# Side-chain swaps in a minibinder against a Dermabacter UPF0102 protein

The starting design was a 73-residue minibinder that set three strands and a helix against its target, the Dermabacter UPF0102 protein HMPREF1484_00109. All structures and binding effects described here, however plausible, were computed rather than measured.

Target sequence: MTITTEVDTRGADTLSTKKLGNLGEDIAADILTRAGYEILERNFSTRHGEIDIVALDGDTLVFIEVKTRRSLVMGSAVEAVDSRKVRKLRTMIGAYFLERSPQHSGVRLDAFGVFVMPGGHVDVTHLKAVGS

Starting binder sequence: MEKEFKEVAKEVDERFELEFVRRKGGFIYVYIYYMDKNGDIKNFVVLLPISFSKEEQKEELKKQAKNYLKKRQ

The two are predicted to dock like this:
Amino acid sequence: MTITTEVDTRGADTLSTKKLGNLGEDIAADILTRAGYEILERNFSTRHGEIDIVALDGDTLVFIEVKTRRSLVMGSAVEAVDSRKVRKLRTMIGAYFLERSPQHSGVRLDAFGVFVMPGGHVDVTHLKAVGS
Amino acid sequence: MEKEFKEVAKEVDERFELEFVRRKGGFIYVYIYYMDKNGDIKNFVVLLPISFSKEEQKEELKKQAKNYLKKRQ
Repeated sequence: MTITTEVDTRGADTLSTKKLGNLGEDIAADILTRAGYEILERNFSTRHGEIDIVALDGDTLVFIEVKTRRSLVMGSAVEAVDSRKVRKLRTMIGAYFLERSPQHSGVRLDAFGVFVMPGGHVDVTHLKAVGS
Repeated sequence: MEKEFKEVAKEVDERFELEFVRRKGGFIYVYIYYMDKNGDIKNFVVLLPISFSKEEQKEELKKQAKNYLKKRQ
């Protein structure tokens, strides 16, 4: 009989692309929650795609895209927010409001970067109000 | 368990604070924060394989936290 847990391939730098994305979303949600955000949805499906995280920052309804990547250069790989993803997220926000009506006084789009470094430590960056 | 990880993090840098530990998907997630000299809060996460012994986990935490500091000089 073998160990039934999935083979733990050592560290985060060997994870599949799907598991890497799941890890990044988990880290983002953890950090947002600890920062006082109220997570309302994760992986909310619309016909136009998925919204990674919907959260409240006080009275502001925040739609968050989580980008998870392996990086060789810590902190210097801050990339511009993908304009196609921002436009698609805005479309998905419209679809979101067809199904949900959370109380809010404003809307914000954020990007959350999760960078898995060699050796397995993870750097994080939260960019608020992208595409404003 | 978290107390021991907090002690290891402090050995690397006395500014390091262990915020919390989470276990999921074959890993232990160790969330560390500190205030840099400019007053900014910095965060990073160390992933420790659950398959490691406790002593291997402590050594891995120390190694990854040191690597974090090296990359930021």

On the binder's first strand, E19, R22 and K24 formed salt bridges with R34, D30 and D26 of a target helix. On the second, Y29 and Y31 covered target L23, I27 and I31. On the third, V45 made a backbone hydrogen bond with target V122. The binder's second helix lay against target G119 to H121 and reached target M74.

Each design below was built from, and compared with, the best so far, called the reference. Swaps always name binder residues.

## 1. R22Y+P49E

Following R22Y+P49E, the binder was predicted to bind less tightly than the start. R22 had paired with target D30, while P49 had grazed target D8 and R10. The variant could not be placed reliably, so neither swap could be singled out, and the start remained the reference.

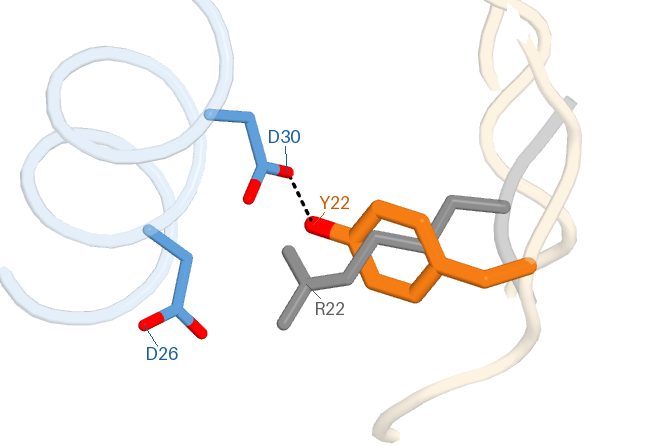
R22Y beside target D26 and D30, with the old side chain gray, the new one orange and target residues blue. Each close-up shows one of several predicted models, with close polar atoms joined by dashes; the discussion ignores those that don't recur across predictions.

## 2. Y33E+E60L+Y68E

Y33E+E60L+Y68E was predicted to strengthen binding. E68 kept the tyrosine's packing against target H121 and added a hydrogen bond to it. L60 only brushed the target, and position 33 had no lasting contact before or after.

The binder also shifted: F44 met target H121, V45 packed against target V122, and L47 formed a backbone hydrogen bond with target G120, while R72 lost its salt bridge to target D123. Closer pairing with this target strand may explain the gain. All three swaps were carried forward.

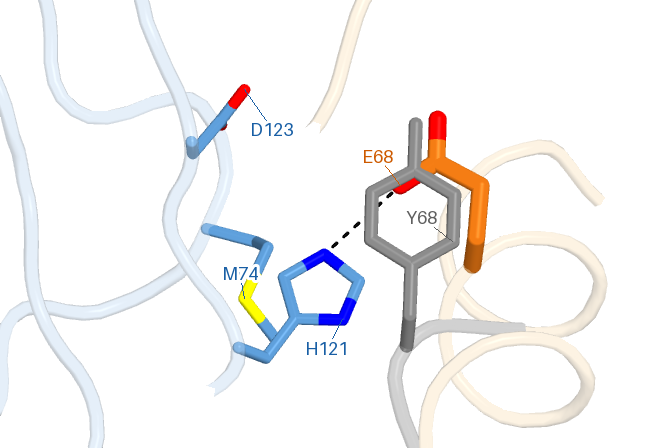
Y68E with target M74, H121 and D123.

## 3. Q64N

The Q64N variant's predicted affinity rose above the reference. On the binder's second helix, the glutamine side chain had hydrogen-bonded to the backbone of target G119. Asparagine, one methylene shorter, bonded to the backbones of both G119 and H121, suggesting that its amide fitted this turn better. The swap was kept.

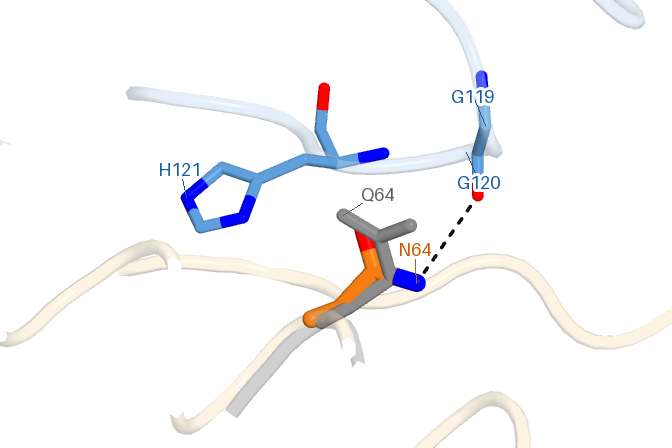
Q64N beside target G119, G120 and H121.

## 4. E19A+N67V

Variant E19A+N67V showed a computed gain in affinity. A19 replaced a salt bridge to target R34 with simple packing, and binder E33 took up a bridge to that arginine. Where N67 had hardly reached target H121, V67 rested against both H121 and M74. The pair plausibly added nonpolar contact while leaving R34 with a charged partner, and this design became the reference.

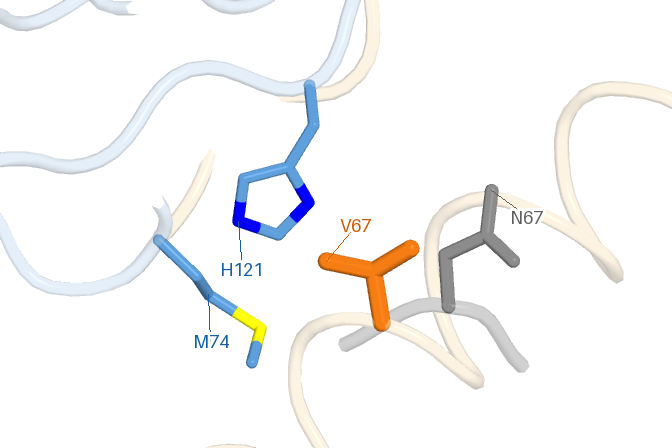
N67V with target M74 and H121.

## 5. R22Y+R72H

With R22Y+R72H, the binder was expected to hold the target less tightly. Y22 exchanged the salt bridge to target D30 for a hydrogen bond and packing, while position 72 had no persistent contact in either form. Tyrosine may suit this acidic patch less well than arginine, although its effect was not isolated. Both swaps were dropped.

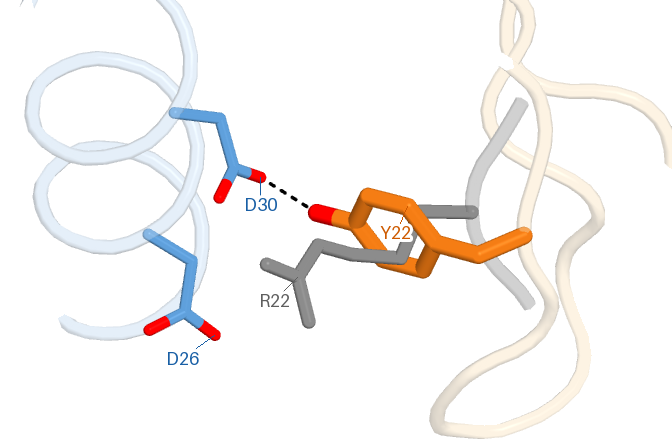
R22Y near target D26 and D30.

## 6. K24F+N43I+K71R

K24F+N43I+K71R was predicted to weaken binding greatly. In the reference, K24 had paired with target D26, N43 had touched target I31, and K71 had engaged target M74 and D123. Phenylalanine cannot form a salt bridge, but without a dependable model of the complex the cause stayed unresolved. The reference stood.

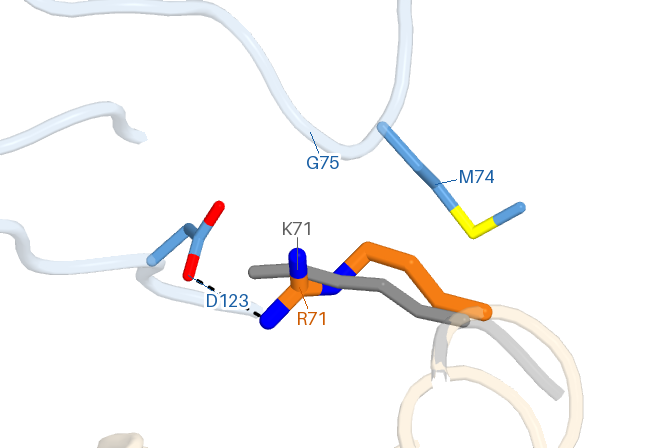
K71R with target M74, G75 and D123.

## 7. N64Q

The N64Q variant's modelled affinity sank far below the reference, and no trustworthy bound arrangement emerged. The longer side chain presumably could not reproduce the hydrogen bonds from N64 to the backbone of target G119 and H121. Earlier designs had accommodated glutamine, so its cost seemed to depend on the surrounding sequence. N64 stayed.

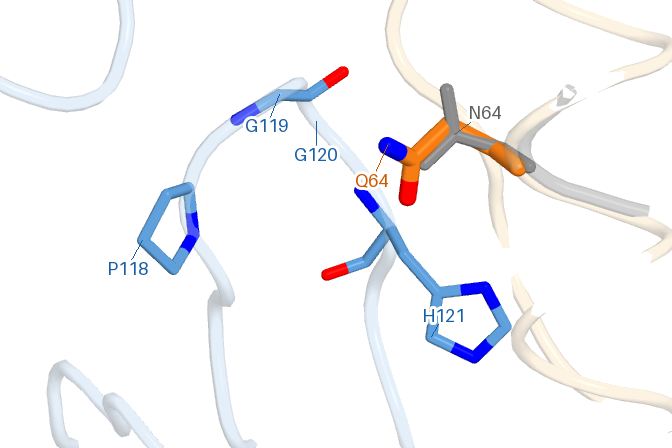
N64Q, overlaid on the earlier design's pose, with target P118 to H121.

## 8. R22A+P49N+K71Y

Variant R22A+P49N+K71Y showed essentially no change in computed affinity. A22 gave up the salt bridge to target D30, and N49 loosened the contact with target D8. Y71 lost the bridge to target D123 but lay against target M74 and G75. Either those bridges contributed little or the new packing offset their loss. The swaps were not adopted.

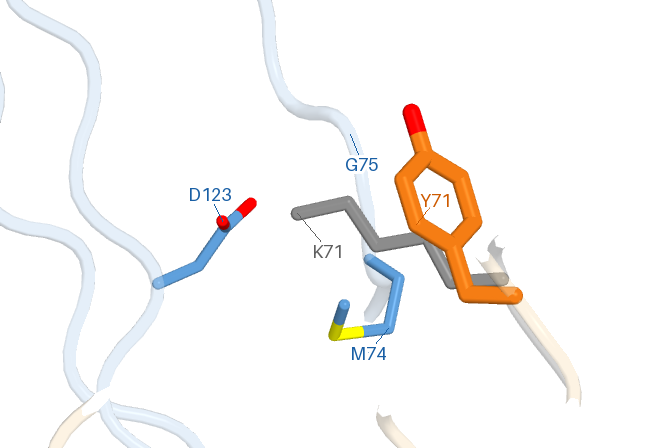
K71Y beside target M74, G75 and D123.

## 9. A19K+Y31S

After A19K+Y31S, the binder was predicted to bind far less tightly, and its position became uncertain. Y31 had covered target I27, D30 and I31 and hydrogen-bonded to D30, a span too wide for serine. K19 put a positive charge where alanine had touched target R34. Lost packing and repulsion were both plausible causes, and the design was discarded.

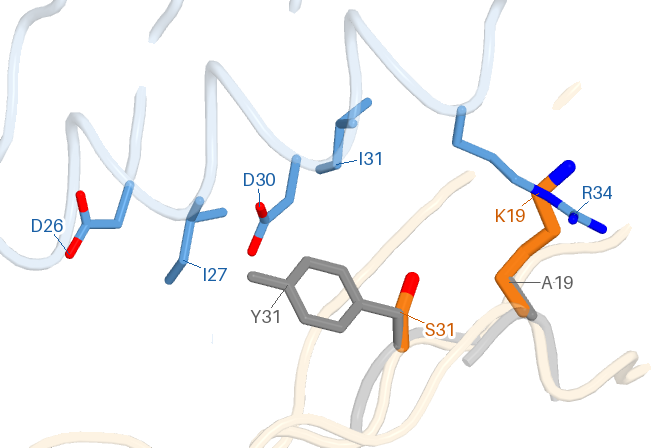
Y31S and A19K, overlaid on the earlier design's pose, with target D26, I27, D30, I31 and R34.

## 10. V45L

V45L was predicted to weaken binding sharply. Like valine, leucine contacted target I27 and V122 and kept the backbone bond to V122, but binder Y31 lost its contact with target I27. The larger side chain may have crowded its neighbours, though this small contact change hardly explained so large a loss. V45 was retained.

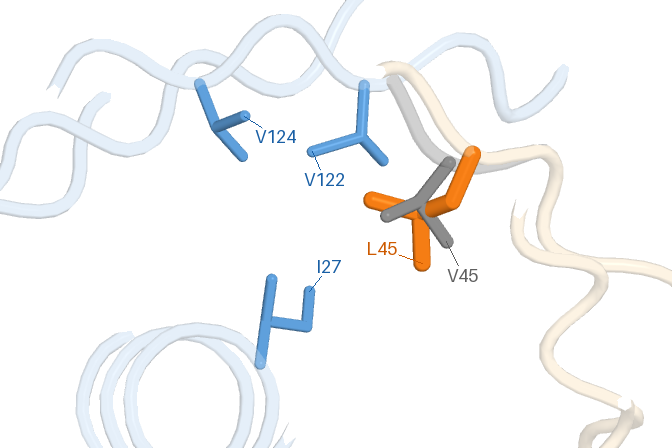
V45L among target I27, V122 and V124.

## 11. V45Y

The V45Y variant's expected affinity fell far below the reference, which was kept. No reliable complex was obtained. Together with the leucine result, this suggested that the space beside target I27 and V122 suited a compact residue such as valine, whose β-branching also favors strands.

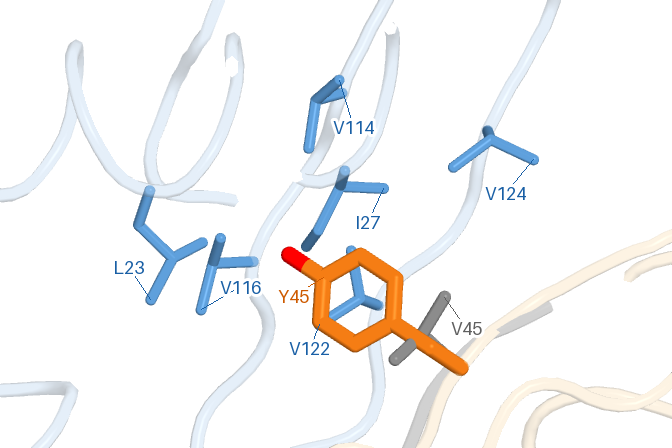
V45Y, overlaid on the earlier design's pose, with target L23, I27, V114, V116, V122 and V124.

## 12. V45H+F52L+N64L

Variant V45H+F52L+N64L showed a large computed loss in affinity and could not be positioned with confidence. Histidine brought bulk and polarity to the valine site, L52 removed a ring that had rested on target D8, and L64 lacked the amide that had bonded to the target backbone. Any of these could have contributed, and none was kept.

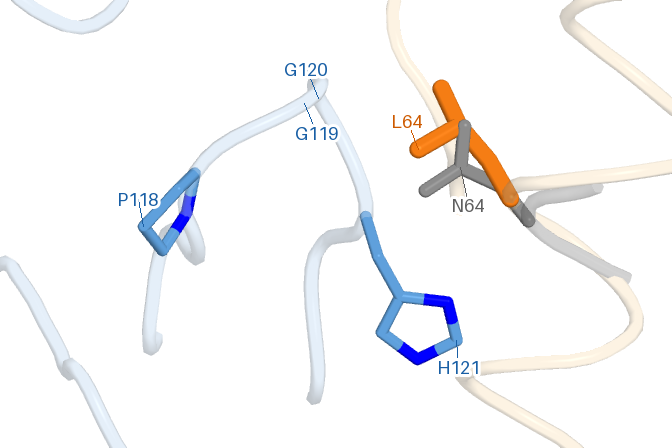
N64L, overlaid on the earlier design's pose, with target P118 to H121.

## 13. F27L+K71I

Following F27L+K71I, the binder was predicted to bind more tightly. L27 preserved the contacts with target G11 and A12, and binder L47 now reached A12 too. I71 stayed against target M74 without the salt bridge to target D123, and binder E68 no longer sat close to that like-charged aspartate. Better packing or reduced repulsion might have helped. Both swaps entered the reference.

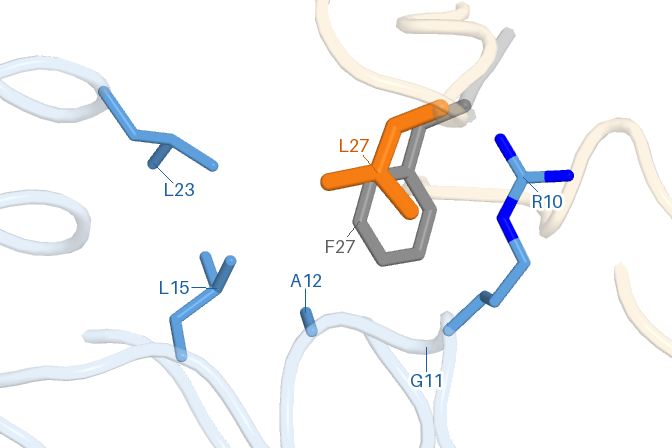
F27L with target R10, G11, A12, L15 and L23.

## 14. N43I

N43I was predicted to strengthen binding and was carried forward. On the binder's third strand, asparagine had only skimmed target I31 and V124. Isoleucine settled against I31, probably burying more nonpolar surface. This pointed to K24F or K71R as the likelier liability in design 6, although the background had since changed.

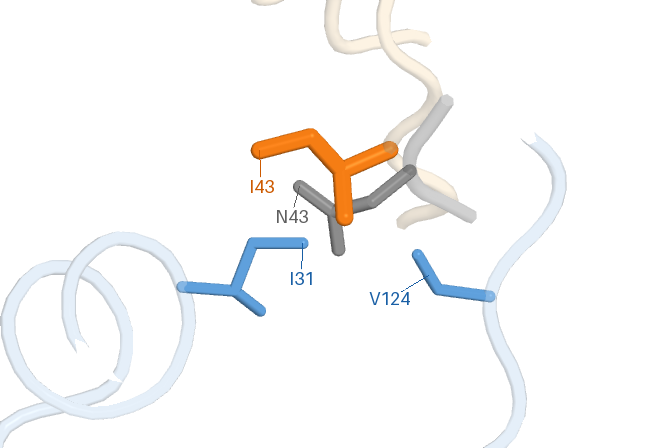
N43I beside target I31 and V124.

## 15. K70R

The K70R variant's predicted affinity stayed about level with the reference. K70 had made no consistent contact, whereas R70 leaned on target M74, and binder R72 regained its salt bridge to target D123. The added contacts brought no evident benefit, so K70 remained.

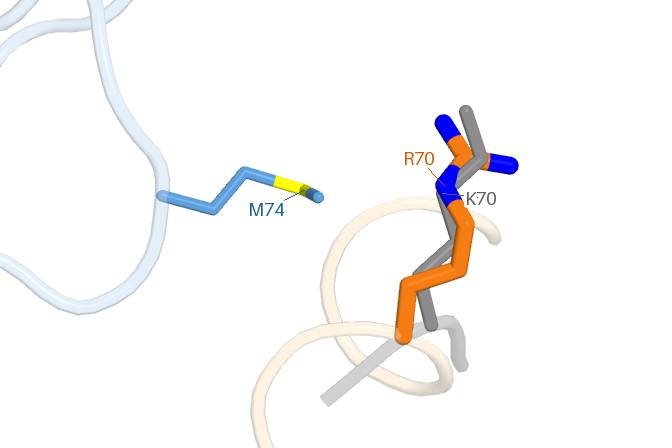
K70R with target M74.

## 16. L47F+I71R

Variant L47F+I71R showed a large loss in computed affinity. L47 had fitted against target A12, L23, G120 and V122. F47 kept L23 and V122 and reached target I27 and H121, but lost A12 and the backbone bond to G120. R71 touched target M117 as well as M74.

The binder shifted and gained hydrogen bonds to target R34, H121 and V124. However, binder L27, Y29 and E33 lost their respective interactions with target G11, I27 and R34. The bulky ring may have pushed the sheet out of place, though R71 could have shared the blame. Neither swap was kept.

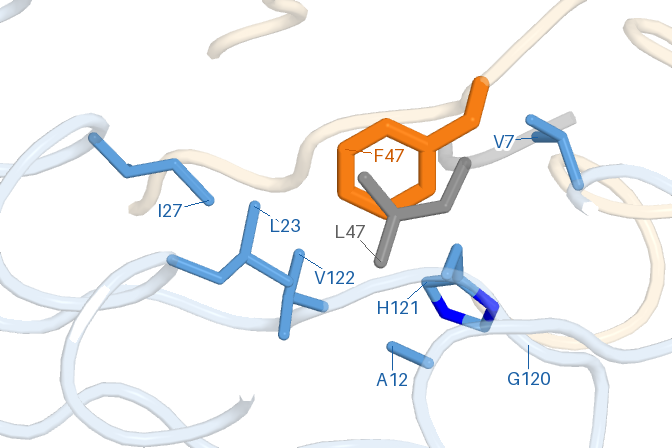
L47F among target V7, A12, L23, I27 and G120 to V122.

## What the target wants from a binder

Design 14 was the best overall, with a confidently modelled interface and far better predicted binding than the start. It carried E19A+F27L+Y33E+N43I+E60L+Q64N+N67V+Y68E+K71I.

Final binder sequence: MEKEFKEVAKEVDERFELAFVRRKGGLIYVYIEYMDKNGDIKIFVVLLPISFSKEEQKELLKKNAKVELKIRQ

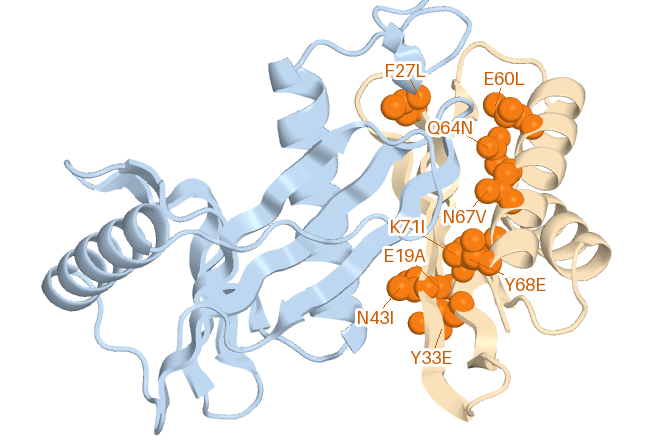
The final complex, with the target pale blue, the binder pale orange and side chains that differ from the start as orange spheres.

The predictions favored a binder strand paired with the backbone of target G120 and V122, carrying valine at 45 and leucine at 47. Beside it, binder Y29, Y31 and I43 covered the nonpolar face of the target helix, and L27 lay against target G11. Around target G119 and H121, they favored the short amide of N64, accompanied by a hydrogen-bonding E68. Aliphatic V67 and I71 met target M74, although these, like E68 and L27, were only introduced alongside other swaps.

At the edge, the favored design matched charges, with binder R22 and K24 facing target D26 and D30, and binder E33 and a small A19 facing target R34. Extra salt bridges did not reliably improve predicted binding. The predictions argued most directly against enlarging V45 or lengthening N64. From combined swaps, they also cautioned against aromatic residues at binder positions 22, 24 and 47, lysine at 19, serine at 31 and arginine at 71.